Biochemist: The target is a bacterial class II aldolase/adducin N-terminal domain-containing protein, and this site mixes greasy side chains with charges and polar loop backbone. How does a minibinder cover the greasy parts without stranding polar groups away from water?

The target sequence is: MNTQYNQEREDLAAAFRWTARLNMHEAVANHFSLAVNESGSKFLLNPIGMHFSEICASDLILIDANDTETMLQHNAPDPTAWAIHSALHRNNPQARCILHVHPKYATILSSLDDKEMKPIDQNTMRFYERVSIDRDFSGMGLGKEAERLSTLLGNNPVLLMGNHGVLTAAKTVASAFDELYYFERSCQTLIGAYQTGKKLHVVSHKVAKKTAQQWIDYDASEMHFEALKRILDKEEPDYKN

The starting binder, 77 residues long, is: RRAEYKGRLDRLVQFARWMIDDDIEDPGLARRLRDRLDSLEREFDAAGDDVEAQQDAVRGAAKTMYAVDKEFREAMQ

Structure prediction before any mutation:
């Protein structure tokens, strides 16, 4: 049993489990990583072929982006996941935790000509001027495409990947998961509003910017994630195995 | 066991080929990298049930994939 990075493994496993519980994952295609060294060249990543609902802390694979032997491990990650997460961690040192999924409403928004998150409620205002948008989908996230996406993220917590899905980035698993949770709910609100056929009430720049800052200043992500872990401790304690 | 290593090889080779096709602009280099991948596939076929030889081919494919990634990153700088 590998005991290295126990807390990191448990946190990431909890994020996998809750993503599955909330139906934000897709088949066995999505991937989460957490950097474990200062440079981001070493990170935990999910193994190929495991459903998010079955991942335990011990299942996570330690990748060294500079060591080809790490791709020889049993159940080594998909090379496409290796490519995009390696590039993201290398190019964005602030992005310690990277969560990538294809949740329904973010994917729908990513497929519209107008991909902007409109500030129409308290949740959508969290993301005002804080979403990087990819408008140049050119295939799976390989090599040059992975590098392009990694640069496009910048300092934002969310990359809306046009015609594809979404990626969130933060310093901790709790923060990255909180961005994913609220971004998907914000997408649900916006898509639901569009479906009415009525005009959106888009708030002013000043109100949206103030509200986004209030979300940043009042960061409840750790409180939320600890509650989620307490639920798993009762209902799915094997996530820590 | 052989089937598992074959699966690993195939994924690495396919990923490397996509990167070569999309990211390597020098046609001479691209040809040499593709030839390397073809050679690794032949090495795996020739390995039969030799686990060490199977692993050597997989390792070679991983190194080639890493070399393609490094090459395009250096060209972008």
């Amino acid at each position: 049993m590998n005991t290295q990075y126990n807390q990191e493994r448990e946190d990431l496993a909890a994020a996998f489990r809750w993503t599955a519980r909330l139906n934000m994952h897709e088949a066995v295609a999505n991937h989460f990583s957490l950097a474990v060294n200062e440079s981001g060249s070493k990170f935990l990543l999910n193994p190929i072929g495991m459903h998010f609902s079955e991942i335990c802390a011990s299942d996570l694979i330690l990748i060294d982006a500079n060591d080809t032997e790490t791709m020889l491990q049993h159940n080594a990650p998909d090379p496409t996941a290796w490519a995009i997460h390696s590039a993201l961690h290398r190019n964005n040192p602030q992005a310690r935790c990277i969560l990538h999924v294809h949740p329904k409403y973010a994917t729908i928004l990513s497929s519209l000509d107008d991909k902007e998150m409109k500030p129409i409620d308290q949740n959508t205002m969290r993301f005002y001027e804080r979403v990087s948008i990819d408008r140049d989908f050119s295939g799976m996230g390989l090599g040059k495409e992975a590098e392009r996406l990694s640069t496009l993220l910048g300092n934002n917590p969310v990359l809306l990947m046009g015609n594809h899905g979404v990626l969130t980035a933060a310093k901790t698993v709790a923060s990255a998961f909180d961005e994913l949770y609220y971004f998907e709910r914000s997408c649900q609100t916006l898509i639901g509003a569009y479906q009415t056929g009525k005009k959106l009430h888009v708030v002013s720049h000043k109100v949206a910017k103030k509200t986004a800052q209030q979300w940043i200043d009042y960061d409840a992500s750790e409180m939320h994630f600890e509650a989620l872990k307490r639920i798993l401790d009762k209902e799915e304690p094997d996530y820590k195995n | 066991r052989r089937a598992e290593y074959k699966g690993r090889l195939d994924r690495l080779v396919q990923f490397a080929r996509w990167m070569i096709d999309d990211d390597i602009e020098d046609p001479g280099l691209a040809r040499r990298l593709r030839d390397r991948l073809d050679s690794l596939e032949r090495e795996f076929d020739a390995a039969g049930d030799d686990v060490e030889a199977q692993q050597d081919a997989v390792r070679g494919a991983a190194k080639t994939m890493y070399a393609v990634d490094k090459e395009f990153r250096e060209a972008m700088q």

Structural biologist: It faces the site with helices 1 and 3. Each mutant is compared with the baseline, meaning the best design so far. All structures and outcomes here come from computed predictions of the interface, with no affinity measured.

Biochemist: Take E4Q, on helix 1. The binder's glutamate hydrogen-bonds to target H74.

Structural biologist: The modelled interface is essentially unchanged, so E4 stays. Glutamine only grazes H74, which suggests that the bond contributes little in this setting.

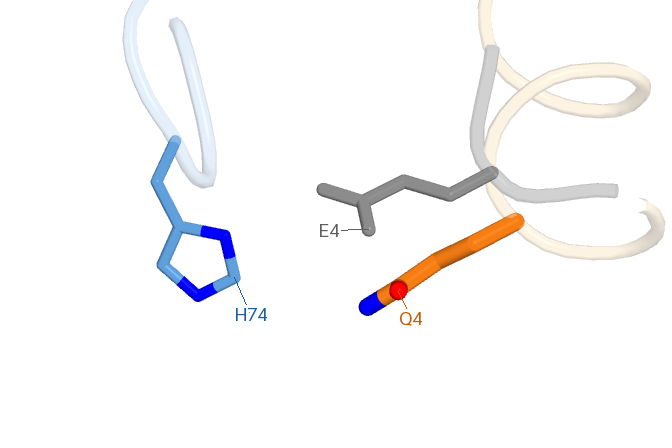
E4Q beside target H74, with the old side chain gray, the new one orange and target residues blue. Dashes in these pictures mark polar contacts in a single prediction; the text counts only contacts that most of the models share.

Biochemist: What about F15V? That helix 1 phenylalanine rests against target P79, T80, A83 and L142.

Structural biologist: This mutant far outperforms the start in silico and becomes the baseline. Valine keeps only P79 and L142. Elsewhere, binder R8 trades a hydrogen bond to the target backbone at L72 for bonds at M71 and H74, while binder E4 loses its bond. Perhaps the ring is too bulky to let the helix settle.

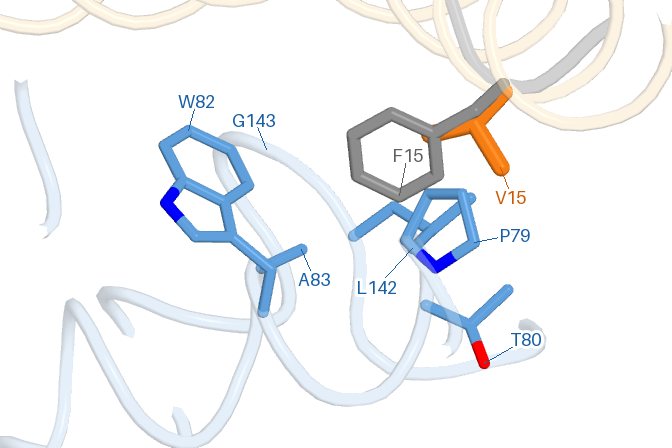
F15V among target P79, T80, A83 and L142.

Biochemist: R8T, E25D and K63A come together. Binder R8 bonds to the backbone of target M71, Q73 and H74, E25 in a binder loop forms a salt bridge with target K144, and K63 on helix 3 brushes target T68.

Structural biologist: The modelled interface improves, and all three carry forward. T8 lies against target M71, while D25 and A63 scarcely reach their predecessors' partners. Binder E4 now hydrogen-bonds to target H74 and the backbone of N75. A shorter residue at position 8 may allow that, but no substitution can be credited alone.

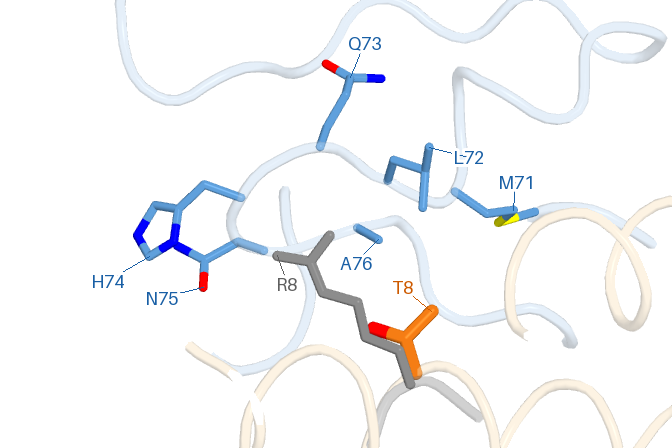
R8T beside the target stretch from M71 to A76.

Biochemist: And R11V, Q55M and Y66R? Binder R11 touches target I48 and P79. On helix 3, Q55 meets target L72, and Y66 lies across target N66, D67, T68 and W82, bonding to the D67 backbone.

Structural biologist: The combination underperforms badly in silico and is dropped. V11 keeps only P79, and M55 still meets L72. R66 retains just W82 and sits near target R90. Losing the tyrosine's contacts while bringing positive charges together plausibly hurts, though the other substitutions may contribute.

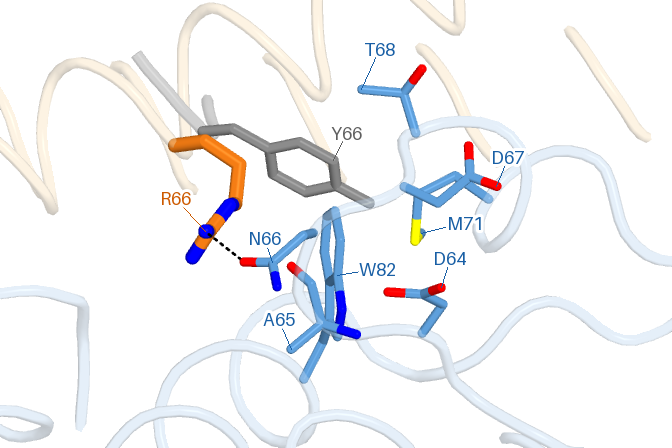
Y66R with target N66, D67, T68 and W82.

Biochemist: How about L12M, A62S and Y66Q? Binder L12 contacts target M71 and P79, binder A62 contacts target T68 and M71, and the tyrosine sits as before.

Structural biologist: Here the modelled interface deteriorates, so none is kept. M12 and S62 both reach target W82, although serine leaves M71. Q66 preserves the backbone bond to D67 but none of the ring's packing. That hints that the bond alone is insufficient, with the caveat that three residues change at once.

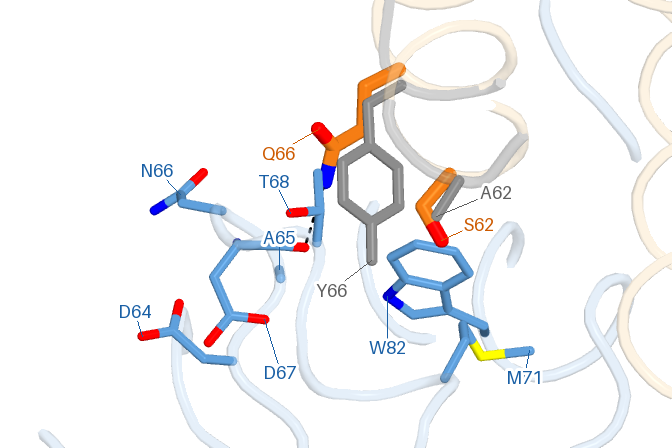
Y66Q and A62S near target D67, T68, M71 and W82.

Biochemist: Suppose the only substitution is A62F, at that alanine against target T68 and M71.

Structural biologist: It underperforms the baseline in silico. Phenylalanine adds contacts with target D67 and W82, but binder Y66 loses its hold on D67, backbone bond included, and bonds to target N66 instead. The new ring probably crowds the tyrosine one helical turn away.

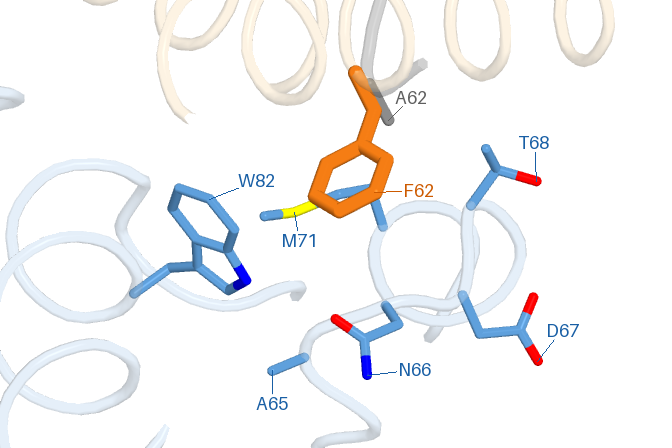
A62F among target N66, D67, T68, M71 and W82.

Biochemist: What does R11W do, replacing the arginine that lies on target I48 and P79?

Structural biologist: The modelled interface deteriorates, and arginine stays. Tryptophan keeps P79 and hydrogen-bonds to target D78, but gives up I48. A long, flexible side chain may bridge I48 and P79 more easily than a rigid indole.

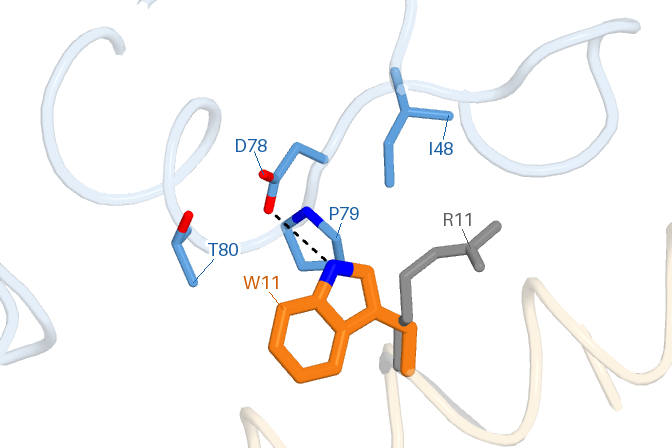
R11W with target I48, D78, P79 and T80.

Biochemist: Consider R11P, D23M and R59N. Besides that same arginine, they replace binder D23, which touches target G143 and bonds to the K144 backbone, and binder R59, which contacts target T68 and L72 and forms a salt bridge with E69.

Structural biologist: In silico, this mutant underperforms by a wide margin and is set aside. Its placement on the target is too uncertain for contacts to be described. Proline could disrupt helix 1, and the other substitutions remove polar anchors, but their effects cannot be separated.

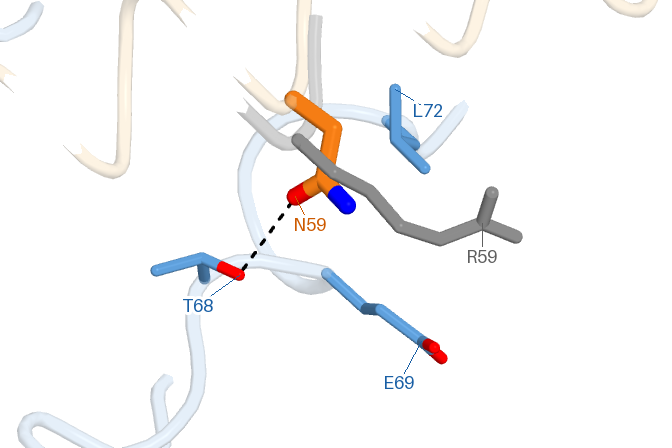
R59N with target T68, E69 and L72.

Biochemist: And F72I? This helix 3 phenylalanine leans on target G143 and K144.

Structural biologist: The modelled interface improves, so I72 joins the baseline. Isoleucine keeps both partners, while binder M19, Y66 and M76 gain contacts with target L142, M71 and K144, respectively. The smaller side chain may let both helices fit more closely.

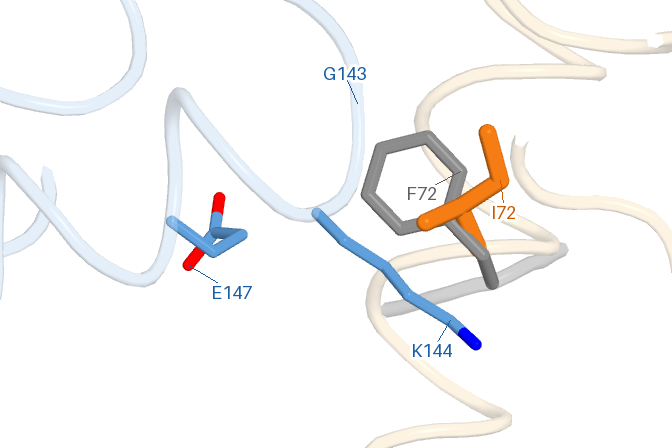
F72I beside target G143, K144 and E147.

Biochemist: Q55K puts a positive charge where the binder's glutamine touches target L72. What follows?

Structural biologist: It performs about level with the baseline in silico and is not adopted. Lysine touches L72 too, presumably through its methylene groups.

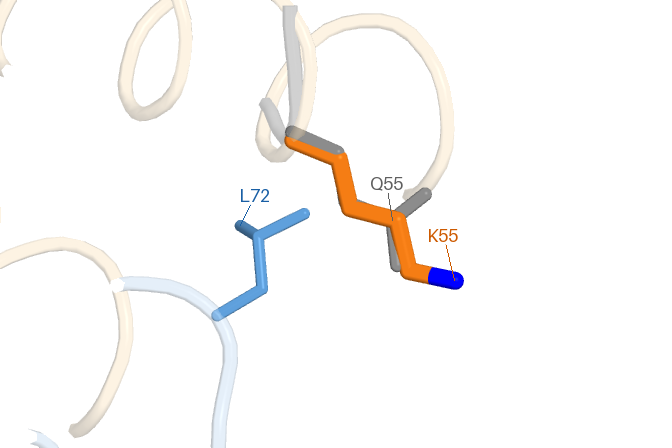
Q55K next to target L72.

Biochemist: And the opposite charge, Q55E, at that same contact with target L72?

Structural biologist: The modelled interface holds steady, and Q55 remains. Glutamate also keeps the contact, so charge appears to matter little here.

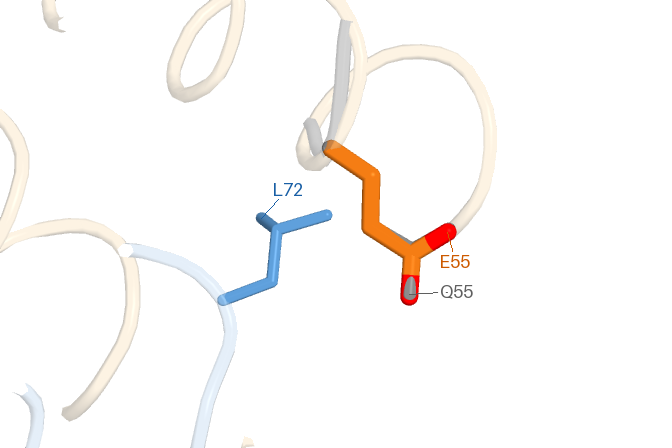
Q55E next to target L72.

Biochemist: V58I adds a carbon to a helix 3 valine nestled against target M71 and L72.

Structural biologist: There is no appreciable change in silico, so valine stays. Isoleucine meets the same pair, while binder T8 slips off M71. The extra carbon seems tolerated without adding anything.

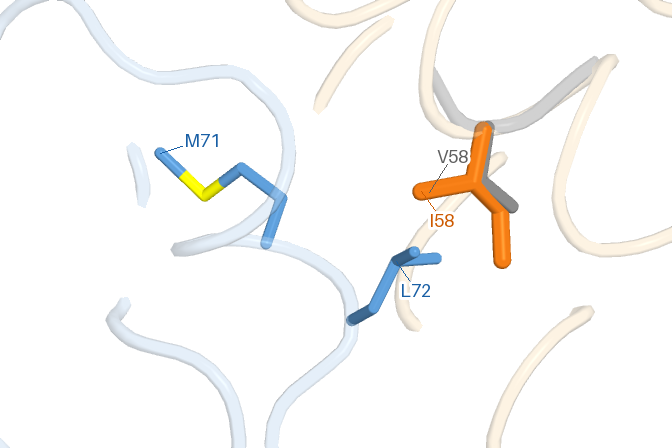
V58I against target M71 and L72.

Biochemist: What of L12F, at the helix 1 leucine on target M71 and P79?

Structural biologist: That mutant underperforms in silico. Phenylalanine keeps both partners, and binder Y66 gains hydrogen bonds, but binder E4, Y5 and T8 lose their links to target N75, L72 and M71, respectively. The added bulk may nudge the beginning of helix 1 away.

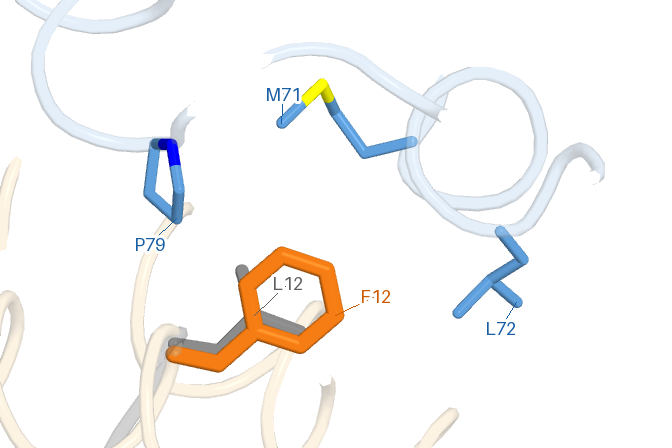
L12F among target M71, L72 and P79.

Biochemist: How does A62N fare, with an amide replacing the methyl against target T68 and M71?

Structural biologist: The modelled interface deteriorates. Asparagine keeps those contacts, but binder R59 loses target T68, and binder Y66 exchanges target M71 for A65. Together with the phenylalanine and serine mutants, this suggests little room beyond alanine, although serine appears only in combination.

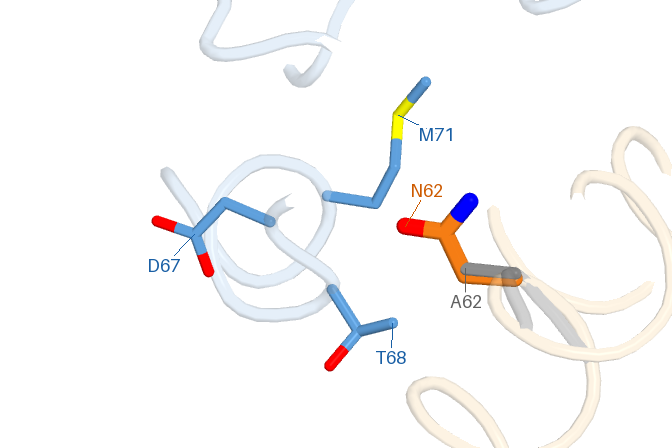
A62N beside target D67, T68 and M71.

Biochemist: And R59W? That helix 3 arginine lies along target T68 and L72 and pairs with E69.

Structural biologist: Tryptophan underperforms arginine in silico. It still touches T68 and L72, and hydrogen-bonds to T68, but the salt bridge is gone, and binder T8 and V58 lose target M71. A neutral ring probably cannot replace a positive charge beside that glutamate.

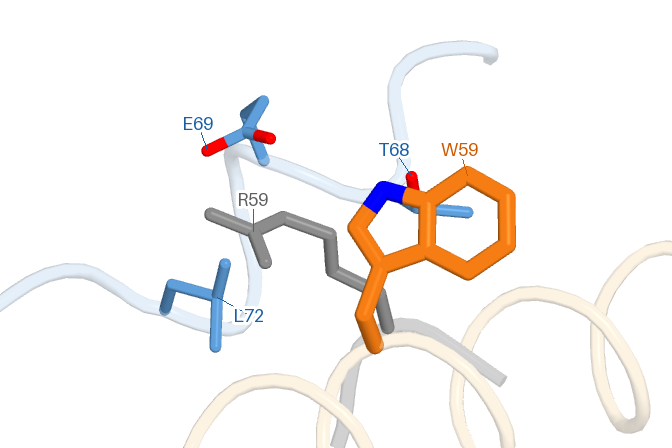
R59W with target T68, E69 and L72.

Biochemist: What about D69F? The binder's aspartate, on helix 3, touches target W82 and sits near target E147, another negative charge.

Structural biologist: The modelled interface deteriorates sharply, so aspartate stays. Phenylalanine contacts target M71 and W82, but binder E4 loses both its hydrogen bonds and T8 leaves M71. Such distant changes suggest that the ring shifts the whole binder, outweighing any relief of repulsion.

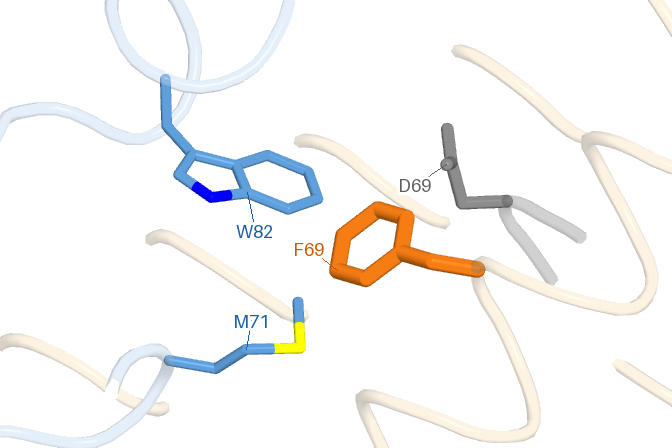
D69F near target M71 and W82, with the old binder laid onto the new pose.

Biochemist: Which design ranks highest overall?

Structural biologist: The one carrying R8T, F15V, E25D, K63A and F72I. It far outperforms the start in silico, and its interface is predicted with confidence.

Its sequence is: RRAEYKGTLDRLVQVARWMIDDDIDDPGLARRLRDRLDSLEREFDAAGDDVEAQQDAVRGAAATMYAVDKEIREAMQ

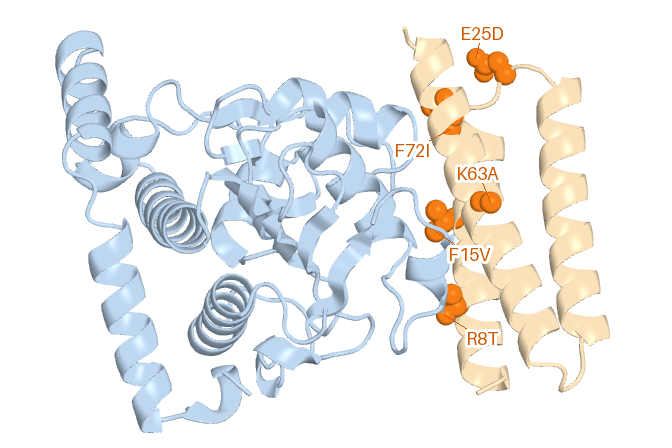
The whole final complex, with the target pale blue, the binder pale orange and side chains that differ from the start as orange spheres.

Biochemist: So what does this target want from a binder?

Structural biologist: The predictions favor compact side chains where the helices meet it: valine at binder position 15 against target P79 and L142, isoleucine at 72 against target G143 and K144, and leucine at 12 and alanine at 62 around target M71. They also appear to favor tyrosine at 66, covering target W82 while bonding to the D67 backbone, arginine at 59 opposite target E69, and arginine at 11 across target I48 and P79.

In the final model, binder E4 bonds to target H74 and N75, and binder D23 and D25 engage target K144, though the individual value of these contacts is less certain. Binder position 55 accepts either charge, and 58 takes valine or isoleucine.

The predictions disfavor the large aromatic rings examined at binder positions 11, 12, 15, 59, 62, 69 and 72. A bulky residue can gain contacts of its own while costing its neighbors theirs, so each side chain is best judged by the fit of the whole interface.